A binding site made of exposed hydrophobic side chains beside a β-strand poses a double chemical problem: a partner must cover the nonpolar surface closely while placing its backbone where it can form hydrogen bonds. The site considered here belongs to a putative pterin-4-alpha-carbinolamine dehydratase from Pseudomonadota, and the partner is a 64-residue minibinder. All structures and binding effects described are model predictions, which experiments might not bear out.

Target sequence: MIHKLTSEERATQIAALHGWQAATGRDAIQRQFKFADFNEAFGFMTRVAIKAQEMDHHPEWFNVYDKVEITLSTHEANGVTERDIRLAAFIDSITA

Starting binder sequence: DLKFEVERGDYIIIVEQDEEDPELFNAEIVDEKTGEVEFLYVNLEELSRTIGSLPGKETRMKIL

This is the structural model for those sequences.
């Protein structure tokens, strides 16, 4: 049973993160990243992929040149859950 | 062990981290227009450079 955070819980958790924002028009959190080049962006995505596989919780993401956009939401809960927050916190830990 | 699919332009790349050396990756690069296939056994820097050299702007990654 995965429970969607309330709007208040989500706002509190987002405030504790670095650089994440509520996504426009859906219950999700989103962050954009810019790297020196594609090589750095791809390496970052690969490190996140390792963690996501460990958590069995996968981001919605893509890369364009030296940029990456990551959106986190739990589809079975139709919104942001603790799983999204944990993955976001991990991502913060490797980009800060 | 990490396995993922990369989509870029007309290419599909299947990547698997080596079971014995986590710094190495097996990659199967398929050119969907020609059907040509290339295999690589390289570290992450070489893999990223190879993928980045393929025609295309966007890269999508799906964890398998």
């Amino acid at each position: 049973m995965i429970h969607k955070l309330t709007s208040e819980e989500r706002a509190t958790q987002i405030a504790a993160l670095h650089g994440w924002q509520a996504a426009t028009g859906r219950d999700a959190i989103q962050r954009q990243f810019k790297f020196a080049d594609f090589n750095e962006a791809f390496g970052f995505m690969t490190r996140v992929a390792i963690k996501a596989q460990e958590m069995d919780h996968h981001p919605e993401w893509f890369n364009v040149y030296d940029k990456v956009e990551i959106t986190l939401s739990t589809h079975e809960a139709n919104g942001v859950t603790e799983r999204d927050i944990r993955l976001a916190a991990f991502i913060d830990s490797i980009t800060a | 062990d990490l396995k993922f699919e990369v989509e870029r332009g007309d290419y599909i790349i299947i990547v698997e981290q080596d079971e014995e050396d986590p710094e190495l990756f097996n990659a199967e690069i398929v050119d969907e227009k020609t059907g040509e296939v290339e295999f690589l056994y390289v570290n992450l820097e070489e893999l990223s450079r190879t993928i980045g050299s393929l025609p295309g702007k966007e890269t999508r990654m799906k964890i398998l």

In the starting design, binder Phe4, Val6, Leu44, Leu47 and Ile51 gather around Phe42 on the target's helical face, with binder Leu2 further along at Ala49 and Ile50. Binder residues 57 to 63 run beside the target segment from Trp61 to Tyr65, forming backbone hydrogen bonds. Each trial is compared with the reference, the best design up to that point.

In trial 1, introducing D1S/R49S/K57R into the binder increases its predicted affinity. Ser49, on the binder's helix, forms a hydrogen bond to target Asn39, which arginine only grazed, so a short polar group may suit this position. Ser1 keeps the backbone hydrogen bond to target Gln53, and binder Leu2 gains contact with that residue. Loop residue Arg57 only brushes the target in this model, whereas lysine bonded to Tyr65 through its backbone. The contributions cannot be separated, and all three replacements enter the reference.

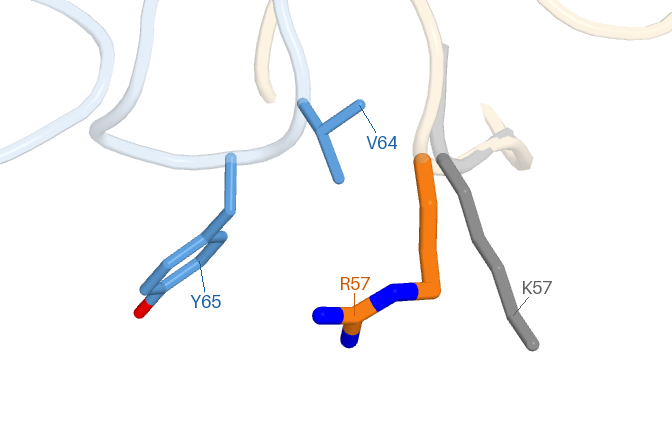
K57R beside target Val64 and Tyr65, with the old side chain in gray, the new one in orange and target residues in blue. The close-ups each come from a single predicted structure, whose polar contacts are dashed; the text follows the consensus of the predictions, so the two can differ.

In trial 2, the prediction for L44F/E58L is greatly reduced binding. On the binder's helix, Phe44 adds target Gly43 to leucine's contacts with Phe42 and Thr46. On the strand, Leu58 keeps target Phe62 but loses Val64. The binder's first two residues also lose their backbone hydrogen bonds to Gln53, suggesting that the ring or the loss of charge shifts the fit. The reference stands.

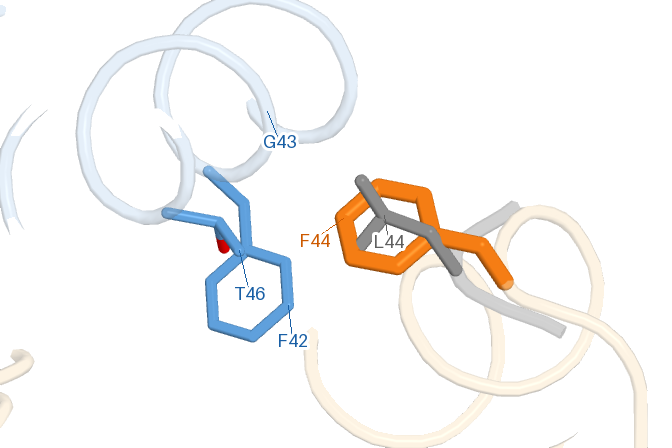
L44F with target Phe42, Gly43 and Thr46.

In trial 3, F4M/R60Q makes for a better binder in the model. Phe4, on the binder's first strand, lay against target Phe42, whereas Met4 rests on Thr46. Gln60 gives up arginine's contact with target Phe62, while binder Leu44 gains Gly43 and Ile63 gains Gln53. Flexible methionine may let its neighbors settle more closely, although neither replacement is tested alone. Both are carried forward.

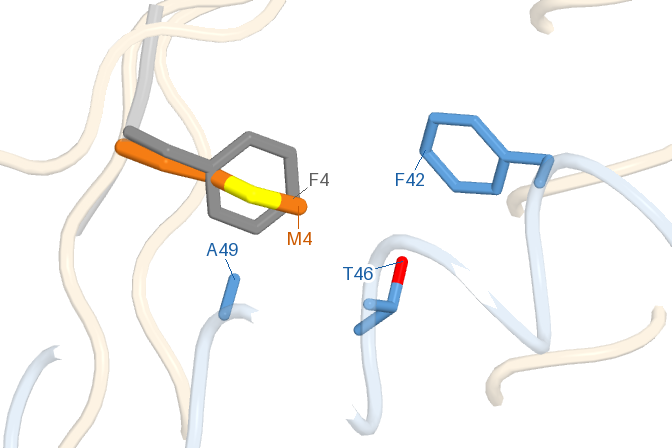
F4M with target Phe42, Thr46 and Ala49.

In trial 4, adding F25L/R57Y should make binding weaker. Leu25, on the binder's third strand, loses the contact that phenylalanine made with target Thr46. Tyr57 retains both the packing and the backbone hydrogen bond with target Tyr65 that Arg57 shows in the current reference. The shorter reach at position 25 is therefore the more visible explanation, though not a proven one. Neither replacement is kept.

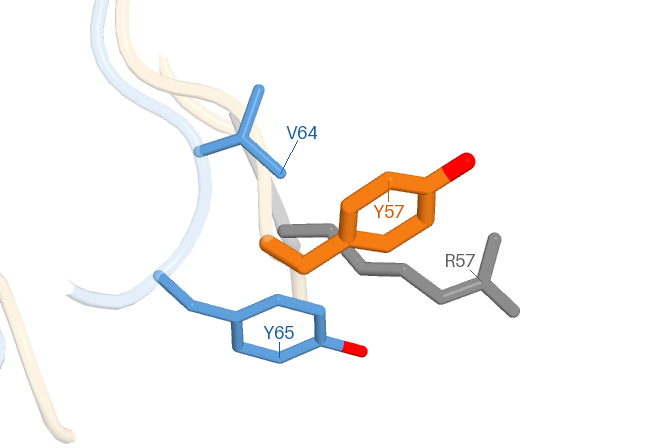
R57Y beside target Val64 and Tyr65.

In trial 5, introducing I51V/M61L raises the computed affinity. Val51, on the binder's helix, still covers target Phe38 and Phe42. Strand residue Leu61 keeps methionine's contacts with target Met45 and Trp61, including the backbone hydrogen bond, but leaves Phe42, as does binder Leu44. The contacts do not explain the gain, although leucine may fill this hydrophobic space with less flexibility to lose. This variant becomes the reference.

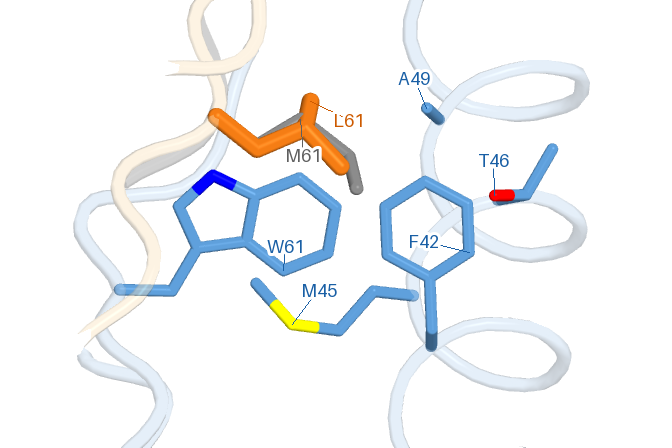
M61L among target Phe42, Met45, Thr46, Ala49 and Trp61.

In trial 6, the predicted effect of E58Y/I63Y/L64N is a large loss of binding. Tyr58 only skims target Val64, against which glutamate rested. Tyr63 keeps target Ala49 and His58 but exchanges Gln53 for Trp61, and terminal Asn64 loses the backbone hydrogen bond to Gln53. Binder Arg57 and Leu61 lose their backbone bonds too, so the bulky rings may be lifting the strand away from its partner. The variant is set aside.

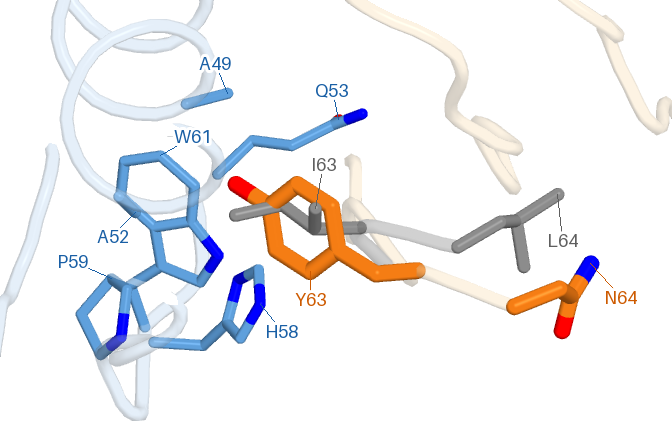
I63Y and L64N near target Ala49, Ala52, Gln53, His58, Pro59 and Trp61.

In trial 7, L2Y/R8G/R57V makes for a much worse binder by prediction. The model cannot place it reliably, so only the former contacts are known. Binder Leu2 covered target Ala49, Ile50 and Gln53, Arg8 on the first strand lay against Phe38, and Arg57 paired with Tyr65. An oversized ring, a missing side chain or branching near the backbone could each be responsible. The reference is unchanged.

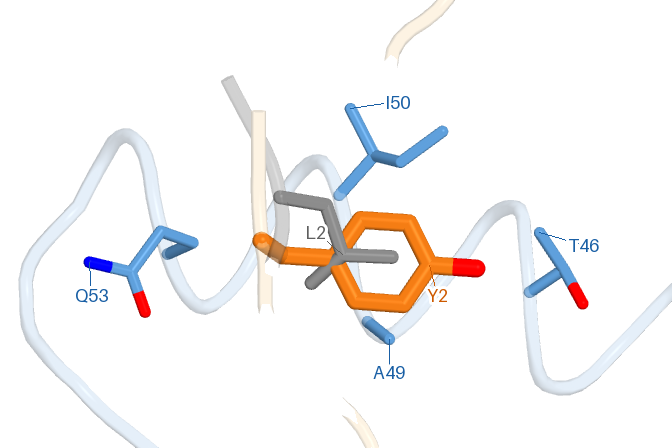
L2Y with target Thr46, Ala49, Ile50 and Gln53.

In trial 8, adding F25V/E58Q/L61F should weaken binding greatly, and again no dependable complex emerges. In the reference, binder Phe25 touches target Thr46, Glu58 touches Val64, and Leu61 fits against Met45 and Trp61. Valine may be too short and phenylalanine too large for these places, while glutamine removes a charge. None is retained.

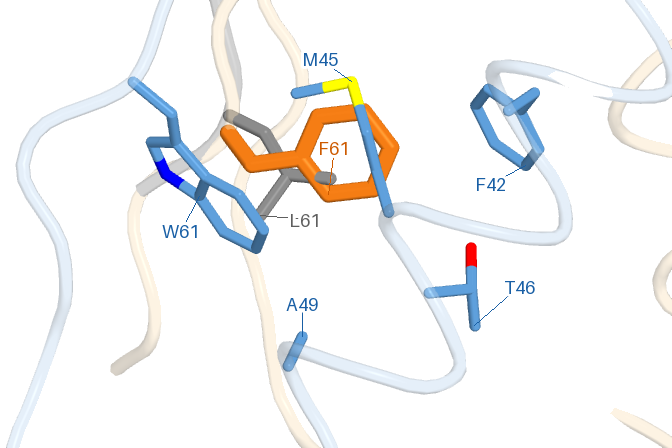
L61F among target Phe42, Met45, Thr46, Ala49 and Trp61.

In trial 9, introducing Q17N/L61A sharply lowers the predicted affinity. Asn17, on the binder's second strand, loses glutamine's marginal contact with target Ile50. Ala61 keeps its backbone bond and contact with target Trp61 but no longer reaches Met45. A methyl group probably leaves this hydrophobic space underfilled, and the reference keeps its leucine and glutamine.

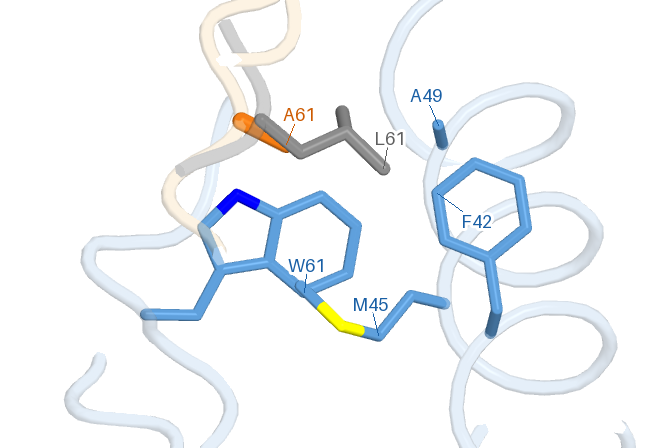
L61A with target Phe42, Met45, Ala49 and Trp61.

In trial 10, the model predicts far poorer binding for V6M/E58Q. Met6, on the binder's first strand, still meets target Phe42, and Gln58 still meets Val64. Elsewhere, binder Leu44 moves from Gly43 to Phe42, Ser49 loses its hydrogen bond to Asn39, and Leu61 leaves Met45. The longer side chain at position 6 may displace its neighbors, but the lost charge could also matter. Both replacements are dropped.

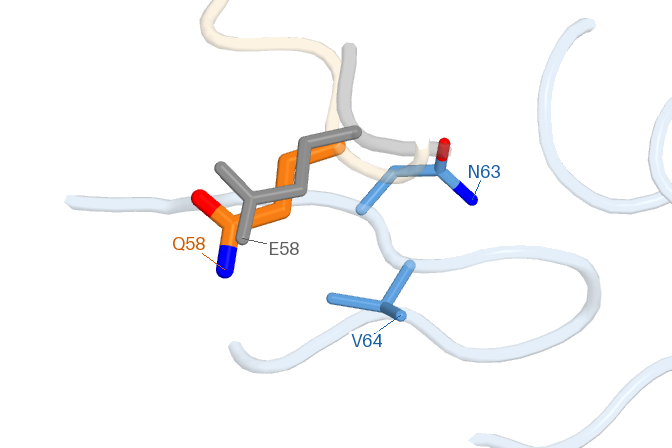
E58Q beside target Asn63 and Val64.

In trial 11, L2N/Q17S yields a binder predicted to be far worse, with no trustworthy placement on the target. Binder Gln17 had only brushed target Ile50, whereas Leu2 covered Ala49, Ile50 and Gln53. A polar amide is a poor match for that largely nonpolar patch, which makes Asn2 the likelier cause. The reference remains.

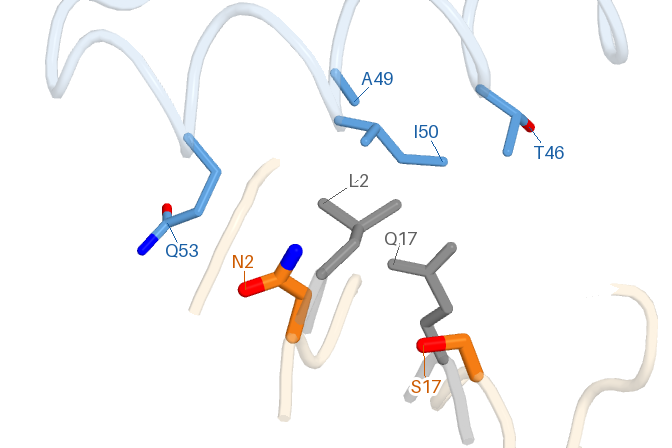
L2N and Q17S with target Thr46, Ala49, Ile50 and Gln53.

In trial 12, adding L44W/S49G is expected to make binding much weaker. Trp44 keeps target Thr46 and trades Gly43 for Phe42. Gly49 has no hydroxyl to offer target Asn39, although binder Ser48 takes up a hydrogen bond there. Binder Phe25 and Leu47 lose their contacts, and Leu61 loses its backbone bond. The indole may wedge the surfaces apart, and glycine may loosen the binder's helix. Neither is adopted.

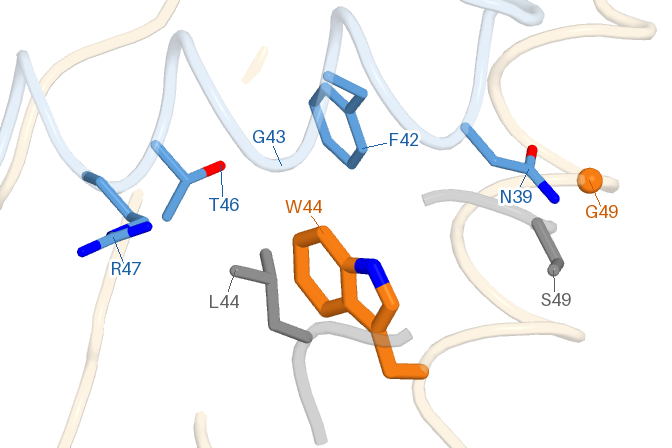
L44W and S49G with target Asn39, Phe42, Gly43, Thr46 and Arg47.

In trial 13, introducing L2G/E58K greatly decreases the modelled affinity. Gly2 abandons target Ala49 and Ile50 and keeps only a faint contact with Gln53. Binder Met4 and Phe25 now reach Ala49 and Ile50, respectively, apparently without making up for the leucine. Lys58 still lies against target Val64, so any cost of the charge reversal is not visible in its contacts. The reference holds.

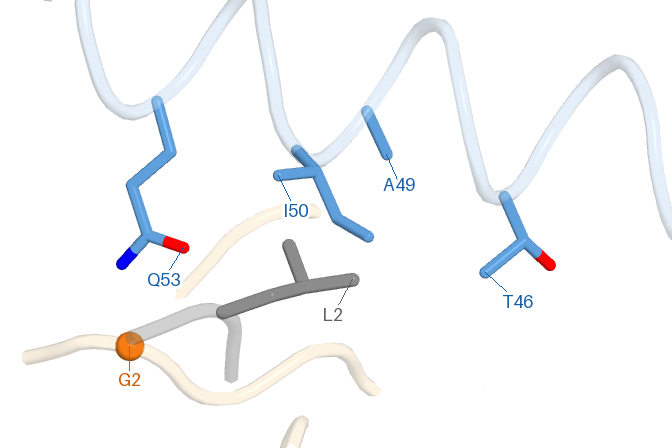
L2G with target Thr46, Ala49, Ile50 and Gln53.

In trial 14, the prediction for K3Y/R8E is a severe drop in binding, and the binder's position becomes uncertain. Both replacements remove a positive charge from its first strand, where Lys3 grazed target Gln53 and Arg8 lay against Phe38. Arginine can stack favorably on an aromatic face, which a carboxylate does poorly, but Tyr3 may share the blame. The variant is discarded.

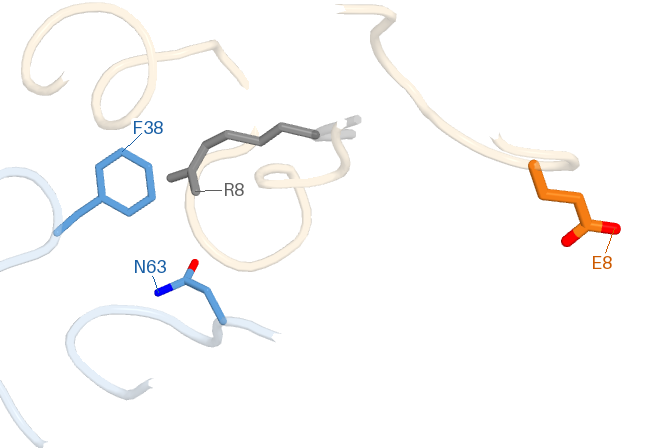
R8E near target Phe38 and Asn63, with the variant laid onto the earlier design's pose.

In trial 15, R57G/L61M makes for a far worse binder in the model. Neither new residue maintains contact with the target, so the backbone bonds to Tyr65 and Trp61 disappear, as does the bond from binder Ser49 to Asn39. Methionine was accommodated at position 61 in earlier designs, which points toward Gly57 making the loop before the strand too flexible, although the background has since changed. Neither replacement is carried forward.

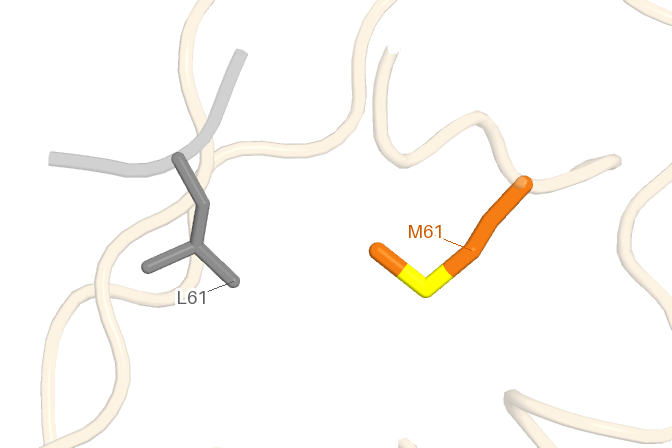
L61M, with the old binder laid onto the new pose and no target residue close enough to be drawn.

In trial 16, adding R8F/E58A should make binding far weaker, and the model finds no convincing arrangement of the two chains. Phe8 replaces the arginine on target Phe38, and Ala58 shortens the side chain that met Val64. Every variant that alters either binder position fares poorly, hinting that these long charged residues matter, though neither is ever replaced alone. The reference is retained.

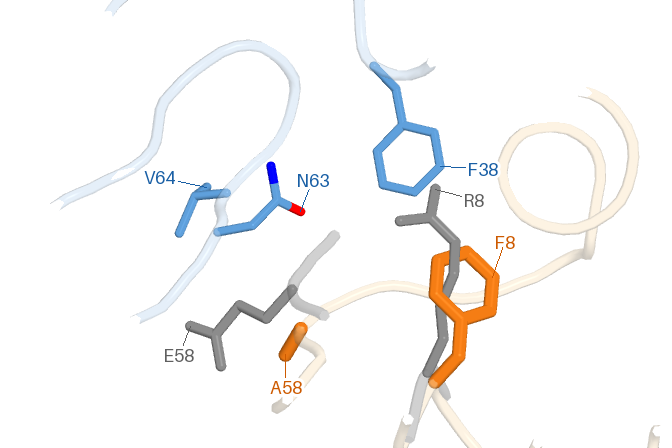
E58A and R8F near target Phe38, Asn63 and Val64, with the variant laid onto the earlier design's pose.

The best design overall is that of trial 5, carrying D1S/F4M/R49S/I51V/K57R/R60Q/M61L. It is predicted to bind far better than the starting design, with a confidently modelled interface.

Final binder sequence: SLKMEVERGDYIIIVEQDEEDPELFNAEIVDEKTGEVEFLYVNLEELSSTVGSLPGRETQLKIL

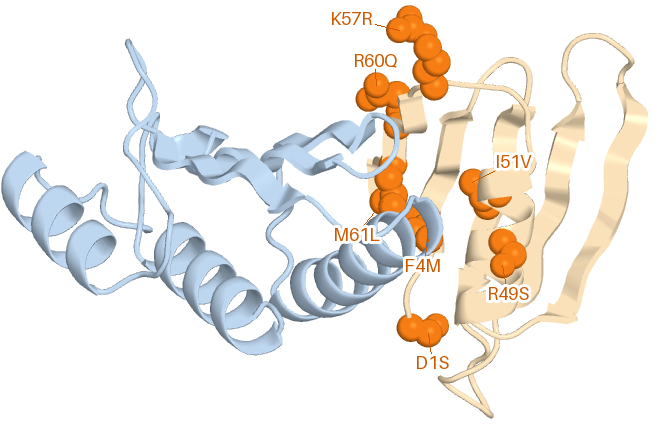
The whole final complex, with the target in pale blue, the binder in pale orange and side chains that differ from the start as orange spheres.

For this target, the predictions favor mostly medium-sized nonpolar side chains over the helical face: binder Leu2 at Ala49 and Ile50, Met4 and Leu44 at Thr46, and Val6, Leu47 and Val51 around Phe42. Binder Phe25 supplies the longer reach to Thr46, Arg8 covers Phe38, and a small hydroxyl at position 49 bonds to Asn39. Along the target's strand, they favor backbone hydrogen bonds from binder Arg57, Thr59 and Leu61 to Tyr65, Asn63 and Trp61, with Glu58 beside Val64, Leu61 filling the space at Met45, and Ile63 against Ala49 and His58.

The predictions disfavor aromatic rings at binder positions 2, 44, 61 and 63, small or polar residues at 2, shorter side chains at 25, alanine at 61, glycine at 49 or 57, and replacement of Arg8 or Glu58. Because every trial combines replacements, these preferences are inferences, best supported where different variants at one position agree.